The target is a bacterial HTH MerR-type domain-containing protein: MDFTSFEAERTADAHSSRSGESAFFTIGDLAREFGVTLRALRFYEDKGLLAPRREGLTRLYSAAERDRLAIILKGKKLGFTLAEIKAMVALREGSAVPAGGLALTREKCAEQLALLEQQKVEIEEAIGELRQMVAAFAARPAA

The starting antibody Fv, numbered sequentially along each chain, is: VH: QVQLVETGGGLVQPGGSLRLSCEASEITLSKYALTWVRQAPGKGLEWVSLIREDGTTNLSDSLKGRFTVSRDNSKNTMNLEMNSLRAGDTAVYYCARAGSTPDGINYVWGQGTTVTVSS VL: AIQLTQSPSSLSASVGDRVTITCQATHDLFLEMNWYQQKPGKAPKLLIYDDDTLQTGVPSRFSGSGFGTTFTFTISSLQPEDIATYFCHQDLKNSQIFGPGTKVEIK

Folding the sequences together gives this model.
């Protein structure tokens, strides 16, 4: 699987809209579309992951910035670090990874998958323990 | 020291027309988004129009069809063409420039020009 | 229709008092609030943008906060030079809106 294309395949479903009524998105447009807070978008800007331009006091995000946000949120969902997410964005856009930056490799993705699988087992064990505790409360006579 | 100066205000009869201009010192206006904002006597601020860096325009819904905003790059001015004027258009008209610089938001207002619509 | 309201419409306070102005949007537009100061006969001056960011040169006694539909502007210790009308403001996608203003006076 080509890691560099995973977000592009997903975004094909998002739109049938061919209108082009707006070449740009506001911060509110992105917050509503992706279900994120304004604070999160400002955080990504402060970290250099998003770079909207200003027109007056309004942040204007291009379609490329919107696509970049989709990559950022996918990386966050998968549990990658901010540095790893920066590498994902750079790779997707054909940019050079900054000096000392991380390259995302097959091995790094496999390590992350293994970590998530381990966490899944631990969560399932915790759920089982809580189910037993809940059942014990239901069987407990009134003191 | 960037300054914006509005000109073209004055007294005009209802139904008349007027053209306001906004001139800038020391900057090229075509590199910035530019705004007209008006204030009727004793009232609050009301947005009139925007001309974007790419030259596209937006006007307040209540003023569409009567007002037009444009930029004249050869004269380094922004203009507001006002037609079919009425008493409710009496106000001080401000131009404003906003833009990003390496040092942050740079928002500059002119001193305003007065338009009085009266018979 | 999208509107901003401000409360109170006017106020009087003593030098040194804490002053609070509230701006209310009719809907959550997912937009940050800006605040302007206007002294009589003068053009408006931007004090705060992005909810809580002070414009360069603005004293630290001015602050802003809020989210959603309710936003607050505060002067922590009112000074004589703060006599002005204060407006909240939002940049919309294709337009702008201003609140009606709050006039601040010294007792």
């Amino acid at each position: 699987m080509d890691f560099t294309s995973f977000e592009a395949e997903r975004t094909a479903d998002a739109h049938s809209s061919r209108s082009g009524e707006s070449a740009f998105f506001t911060i509110g447009d992105l917050a509503r579309e992706f279900g994120v807070t304004l604070r999160a978008l400002r955080f990504y800007e402060d970290k250099g992951l998003l770079a909207p331009r200003r027109e007056g006091l309004t942040r204007l995000y291009s379609a490329a910035e919107r696509d970049r946000l989709a990559i950022i949120l996918k990386g966050k969902k998968l549990g990658f670090t901010l540095a790893e997410i920066k590498a994902m964005v750079a790779l997707r856009e054909g940019s050079a990874v900054p000096a000392g930056g991380l390259a995302l490799t097959r091995e790094k993705c496999a390590e992350q998958l293994a970590l998530l699988e381990q966490q899944k087992v631990e969560i399932e064990e915790a759920i089982g323990e809580l189910r037993q505790m809940v059942a014990a409360f239901a069987a407990r006579p009134a003191a | 020291q960037v300054q914006l100066v509005e000109t073209g205000g004055g007294l005009v009869q209802p139904g008349g027309s007027l053209r306001l201009s906004c001139e800038a010192s020391e900057i090229t206006l075509s590199k910035y988004a530019l705004t007209w904002v008006r204030q009727a006597p004793g009232k609050g601020l009301e947005w009139v129009s925007l001309i974007r860096e790419d030259g596209t325009t937006n006007l307040s819904d209540s003023l569409k069809g009567r007002f037009t905003v444009s930029r004249d790059n050869s004269k380094n001015t922004m203009n507001l063409e006002m037609n079919s004027l009425r008493a409710g258009d009496t106000a001080v008209y401000y131009c404003a420039r906003a833009g990003s610089t390496p040092d942050g938001i740079n928002y500059v207002w002119g001193q305003g020009t007065t338009v009085t619509v009266s018979s | 229709a999208i509107q901003l309201t401000q409360s109170p419409s006017s106020l009087s306070a003593s030098v040194g008092d804490r002053v609070t102005i509230t701006c209310q949007a009719t809907h959550d537009l997912f937009l940050e609030m800006n605040w302007y100061q206007q002294k009589p006969g003068k053009a408006p001056k931007l004090l705060i943008y992005d909810d809580d960011t002070l414009q360069t040169g603005v004293p630290s006694r001015f602050s802003g906060s809020g989210f959603g539909t309710t936003f607050t502007f505060t002067i922590s210790s009112l000074q004589p030079e703060d006599i002005a009308t204060y407006f909240c403001h939002q940049d919309l996608k294709n337009s702008q809106i201003f609140g009606p203003g709050t006039k601040v006076e010294i007792k």

All structures here are computed, and every statement about binding is a prediction drawn from a modelled interface, with nothing measured.

What happens when light-chain Asp91, in CDR-L3, is replaced in the substitution D91M? Predicted binding is improved, and this design becomes the template, the best so far and the basis for further substitutions. Asp91 lies against the target's Leu57 and forms a hydrogen bond with its Thr58. Methionine gives up that bond but keeps the leucine contact. A charged carboxylate is costly to shield from water, so a flexible, nonpolar side chain probably makes a better neighbor for Leu57, enough to outweigh the lost bond.

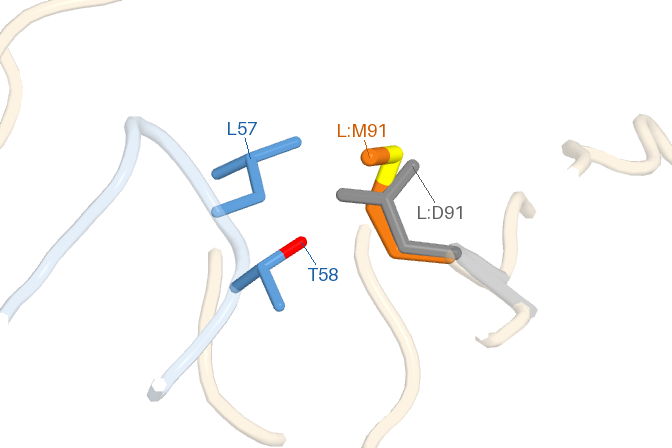
Light-chain D91M beside target Leu57 and Thr58, with the old binder laid onto the new pose, the old side chain gray, the new one orange and the target's residues blue. In every panel, a dashed line is a polar contact in that particular model; only those that persist from model to model count as bonds in the text.

How does the design respond to heavy-chain A33L in CDR-H1? The substitution reduces predicted binding, so the template keeps Ala33. Alanine rests against the target's Glu55, and leucine extends the contact to Gly56, which light-chain Met91 now meets too. However, heavy-chain Arg52 loses its contact with target Phe24, and light-chain Tyr49 parts from target Leu57. The larger side chain seems to shift the fit, costing more elsewhere than it gains locally.

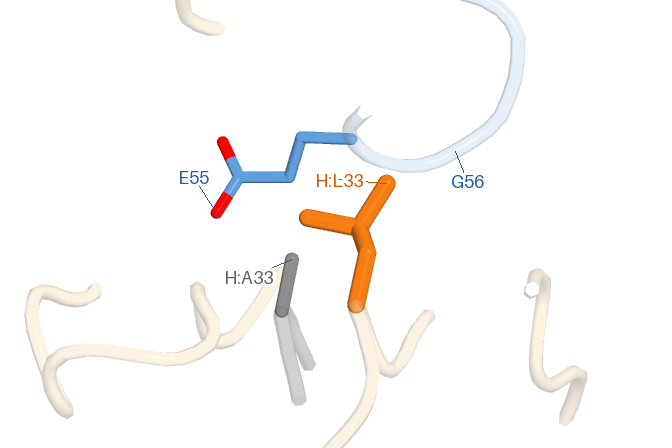
Heavy-chain A33L with target Glu55 and Gly56.

What comes of combining heavy-chain E53A with light-chain F30V and N34L? Predicted binding is greatly reduced, and the template stands. In the template, heavy-chain Glu53 of CDR-H2 forms a salt bridge with target Arg53 and a backbone hydrogen bond with target Glu55. In CDR-L1, light-chain Phe30 covers the target's helical Gly28, Ala31 and Arg32, while light-chain Asn34 touches target Leu57. The round removes a charge, shrinks an aromatic side chain and makes a polar one hydrophobic. The variant cannot be placed reliably on the target, and the blame cannot be assigned to any one change.

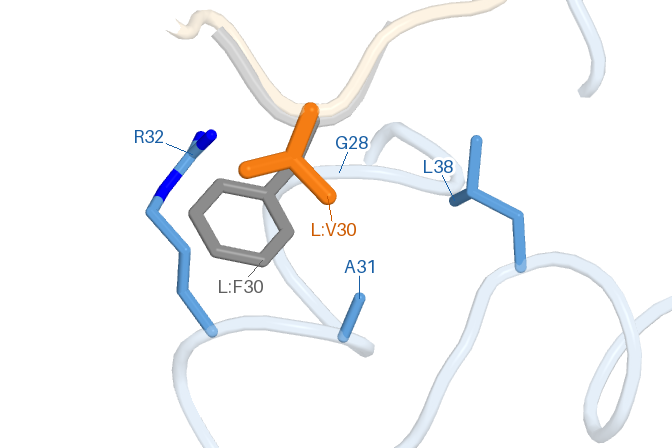
Light-chain F30V with target Gly28, Ala31, Arg32 and Leu38.

How does light-chain F30Q fare on its own? It improves predicted binding, and Gln30 joins Met91 in the template. Glutamine preserves the backbone-to-backbone hydrogen bond with target Gly28 and still lies against Ala31, but it gives up phenylalanine's packing against Gly28 and Arg32. Light-chain Asp52 also loses a salt bridge with target Arg39. These contacts do not explain the gain, although a polar side chain may be more comfortable at a site that is partly open to water.

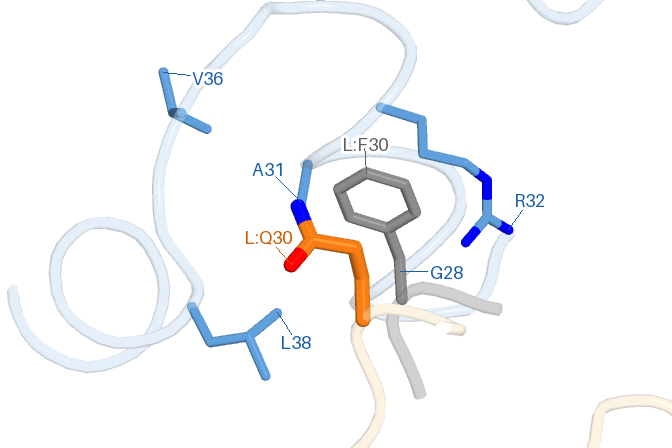
Light-chain F30Q with target Gly28, Ala31, Arg32, Val36 and Leu38.

What is the joint effect of light-chain Q30R, L31N and T53I? Together they reduce predicted binding, and none is carried forward. Light-chain Arg30 donates a hydrogen bond to the backbone of target Ala31, but the backbone bond to Gly28 disappears. Light-chain Asn31 is as peripheral as the leucine it replaces. In CDR-L2, light-chain Thr53 has a hydrogen bond with target Arg42 that isoleucine, lacking a hydroxyl, cannot make. Heavy-chain Tyr107 also loses touch with target Leu57. The missing bonds, or an extra positive charge near an arginine-rich surface, could each contribute.

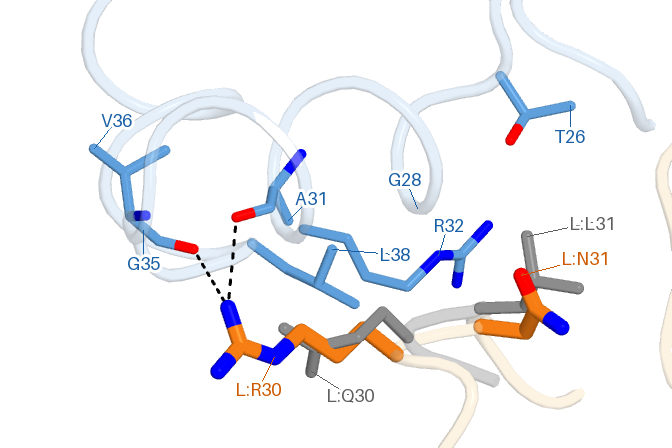
Light-chain Q30R and L31N with target residues including Gly28, Ala31, Arg32 and Leu38.

What do light-chain D50A, D51G and D52E do in CDR-L2? Predicted binding is sharply reduced, leaving the template as it is. Light-chain Asp50 normally forms salt bridges with target Arg54 and Arg59, along with a backbone hydrogen bond to Arg42. Light-chain Asp52 pairs with that same Arg42, which light-chain Asp51 only grazes. The round strips most of the negative charge from this loop and lengthens the remaining acid, and no trustworthy complex emerges. A poorer match to the target's arginines is the likely cause, though glycine could also loosen the loop.

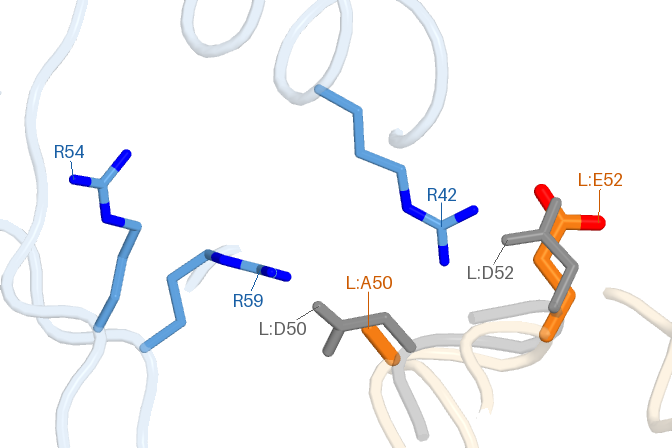
Light-chain D50A and D52E with target Arg42, Arg54 and Arg59.

What follows from heavy-chain R52K in CDR-H2? Predicted binding is reduced by a wide margin, so Arg52 stays. The arginine lies against target Phe24 and Glu55 and forms a salt bridge with the latter, whereas lysine hardly reaches either. Next door, heavy-chain Glu53 loses both its packing and its backbone hydrogen bond with target Glu55. Since lysine is also positive, charge alone is not enough. The reach and flat guanidinium group of arginine appear to hold this part of the interface together.

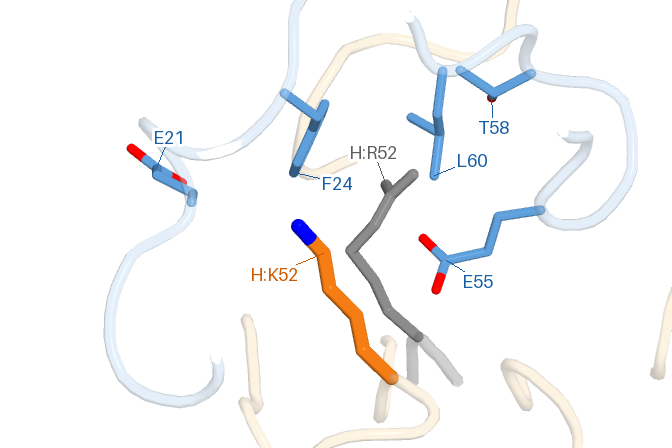
Heavy-chain R52K with target Glu21, Phe24, Glu55, Thr58 and Leu60.

What about heavy-chain E53R, at the neighboring position? Predicted binding is essentially unchanged, and the template retains Glu53. The glutamate pairs with target Arg53 but sits near the like-charged target Glu55. Arginine loses that salt bridge and has a like-charged neighbor of its own in target Arg53. Both side chains keep the packing and backbone hydrogen bond with Glu55. With opposite charges close by on the target, either sign probably brings a mix of attraction and repulsion.

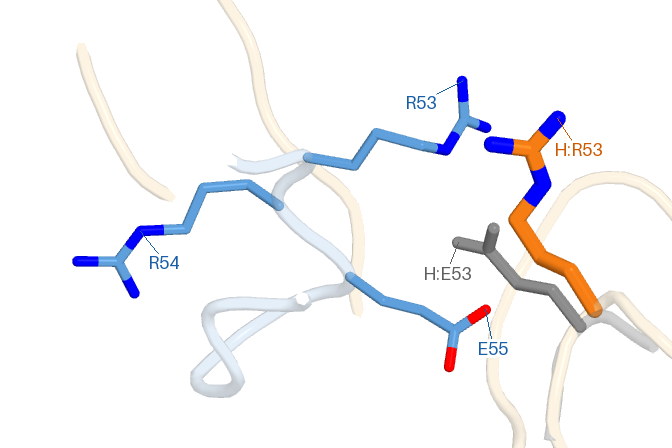
Heavy-chain E53R with target Arg53, Arg54 and Glu55.

Where does heavy-chain A33G leave the design? It leaves predicted binding about the same, and Ala33 is kept. Without the methyl group, the contact with target Glu55 dwindles to almost nothing, so that contact seems to be worth little. Taken with the leucine result, this suggests that the position mainly needs to be small.

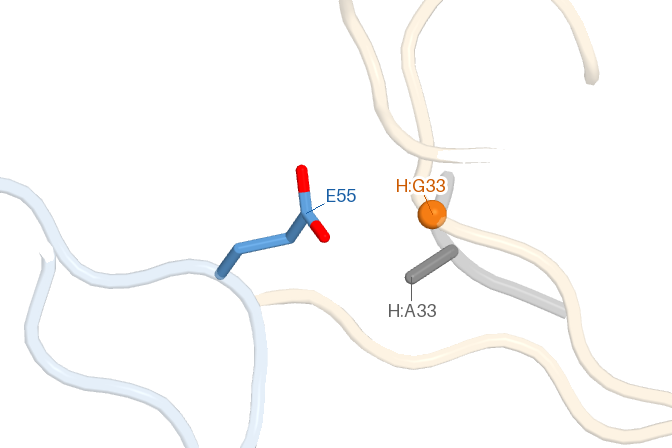
Heavy-chain A33G with target Glu55.

How does heavy-chain E53Y perform alongside light-chain Y49L and D50Y? The combination strongly reduces predicted binding and is set aside. The modelled placement is too uncertain to read, so the template's contacts are the only guide. Heavy-chain Glu53 can no longer pair with target Arg53 once it is a tyrosine, and the framework residue light-chain Tyr49 loses the ring that lies against target Leu57. Light-chain Asp50 trades the charge facing target Arg54 and Arg59 for a bulky neutral group. That last change is a plausible culprit, but this round does not isolate it.

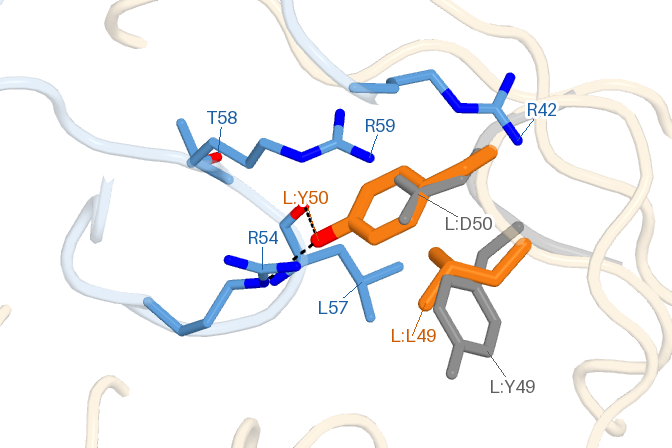
Light-chain D50Y and Y49L with target Arg42, Arg54, Leu57, Thr58 and Arg59.

What results from heavy-chain I105L together with light-chain L31N and D50N? There is a large reduction in predicted binding, and the template is retained. Heavy-chain Ile105, in CDR-H3, only brushes target Arg54, Gly56 and Leu57 in the template, and light-chain Leu31 is similarly marginal. Asparagine at light-chain position 50 keeps aspartate's shape but cannot form its salt bridges. Again the complex has no dependable arrangement. Every round that replaces Asp50 has ended this way, which suggests that its charge matters, although other substitutions accompany it each time.

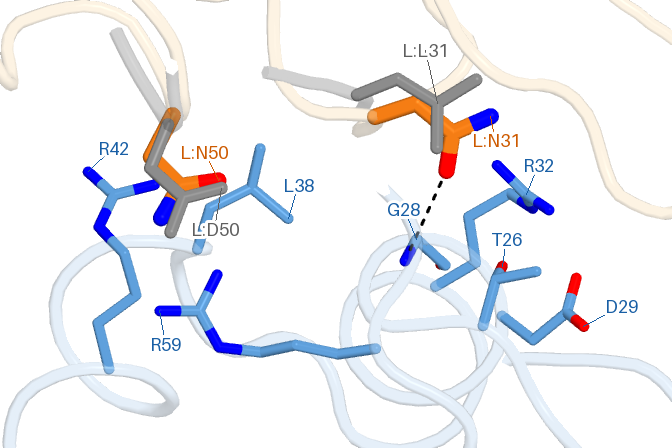
Light-chain D50N and L31N with target residues including Gly28, Leu38, Arg42 and Arg59.

What does heavy-chain S100Q do in CDR-H3? Predicted binding shows no real change, and the substitution is not adopted. Serine lies at the fringe of target Arg54 and Gly56. The longer glutamine reaches far enough to rest against Arg54, but heavy-chain Tyr107 loses its contact with target Leu57. The gain and the loss may simply cancel.

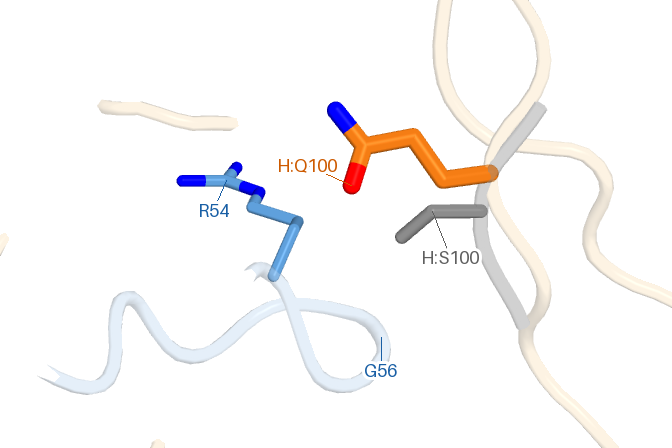
Heavy-chain S100Q with target Arg54 and Gly56.

What is the result of heavy-chain Y107Q with light-chain Q30T and N34Y? Predicted binding is severely reduced, so all of them are dropped. In the template, heavy-chain Tyr107 of CDR-H3 and light-chain Asn34 both contact target Leu57. The round removes a ring from one and adds a ring to the other, which could spoil the fit around that leucine. It also puts a short, branched threonine where light-chain Gln30 meets target Gly28 and Ala31. With no reliable model of the complex, these explanations remain conjecture.

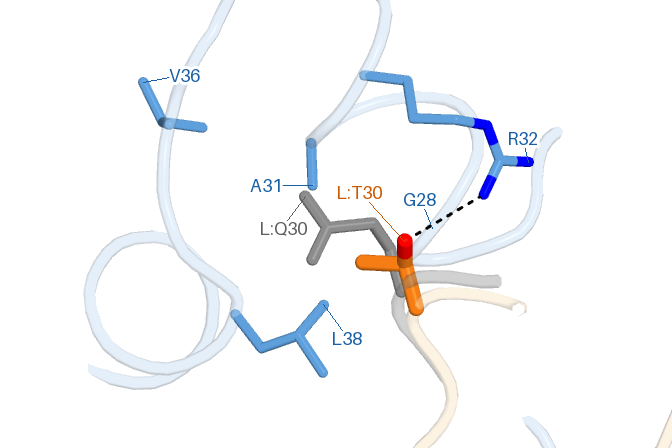
Light-chain Q30T with target Gly28, Ala31, Arg32, Val36 and Leu38.

How does heavy-chain S100T compare with the template? Predicted binding is effectively unchanged, and the template keeps its serine. Threonine retains the hydroxyl and adds a methyl group, yet it too only skims target Arg54 and Gly56. Serine, glutamine and threonine all perform alike here, as might be expected at the edge of an interface.

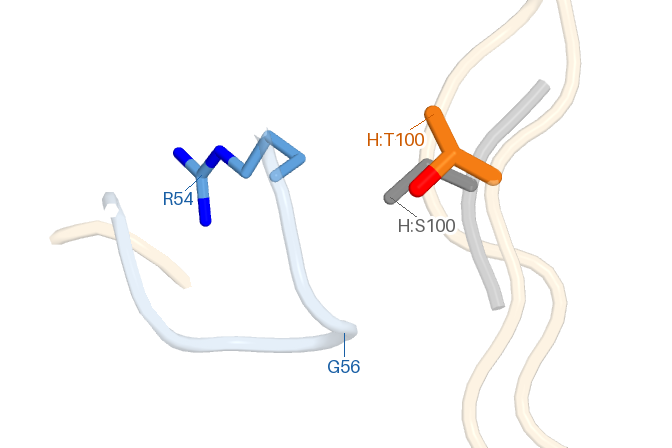
Heavy-chain S100T with target Arg54 and Gly56.

What happens when heavy-chain S100T is combined with light-chain Q30Y and L31A? Predicted binding is improved, and the new template takes all three. Light-chain Tyr30 spreads across target Gly28, Ala31, Arg32 and Leu38, while light-chain Ala31 has only a faint contact with Leu38. Light-chain Asp51 gains a salt bridge with target Arg42. Against this, the backbone hydrogen bonds from light-chain position 30 to target Gly28 and from light-chain Leu29 to target Arg32 are lost. Heavy-chain Thr100 remains peripheral and makes no difference alone, so the gain probably involves the light-chain pair. A smaller neighbor may let the tyrosine settle against the target, but their contributions cannot be separated.

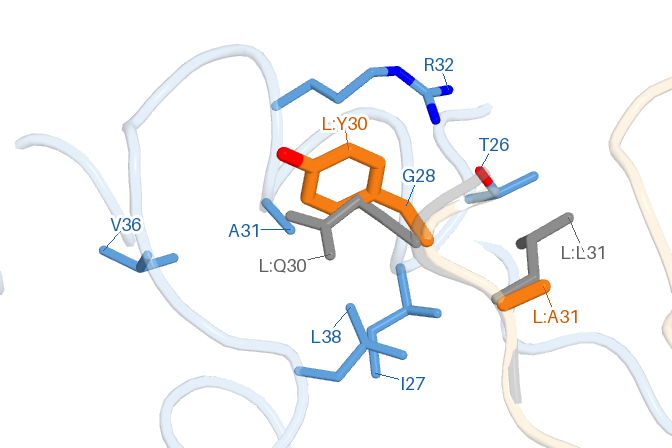
Light-chain Q30Y and L31A with target residues including Gly28, Ala31, Arg32 and Leu38.

This is the best design overall, carrying heavy-chain S100T and light-chain F30Y, L31A and D91M relative to the start. Its predicted binding is greatly improved over the starting Fv, and its modelled interface is moderately confident.

Its sequence is: VH: QVQLVETGGGLVQPGGSLRLSCEASEITLSKYALTWVRQAPGKGLEWVSLIREDGTTNLSDSLKGRFTVSRDNSKNTMNLEMNSLRAGDTAVYYCARAGTTPDGINYVWGQGTTVTVSS VL: AIQLTQSPSSLSASVGDRVTITCQATHDLYAEMNWYQQKPGKAPKLLIYDDDTLQTGVPSRFSGSGFGTTFTFTISSLQPEDIATYFCHQMLKNSQIFGPGTKVEIK

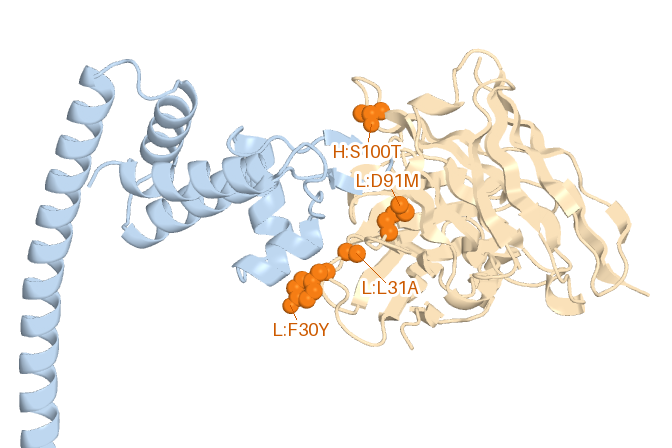
The whole final complex, with the target pale blue, the binder pale orange and the side chains that differ from the start shown as orange spheres.

The predictions favor a binder that meets the target's Arg42, Arg54 and Arg59 with acidic side chains, here light-chain Glu32, Asp50, Asp51 and Asp52. Around target Leu57 they favor nonpolar surface, supplied by light-chain Met91 and Tyr49 and heavy-chain Ile105. At target Phe24 and Glu55 they favor arginine at heavy-chain position 52, with a small residue at heavy-chain position 33. Against target Gly28, Ala31 and Arg32, light-chain position 30 does well as glutamine and best as tyrosine beside an alanine, at least with heavy-chain Thr100 present. Light-chain Lys93 keeps its salt bridge with target Asp29 in the final design, though its importance is untested.

Heavy-chain position 53 accepts either glutamate or arginine, and heavy-chain position 100 accepts each polar residue tried. The predictions argue against lysine at heavy-chain position 52, leucine at heavy-chain position 33, and combinations that remove the charge of light-chain Asp50.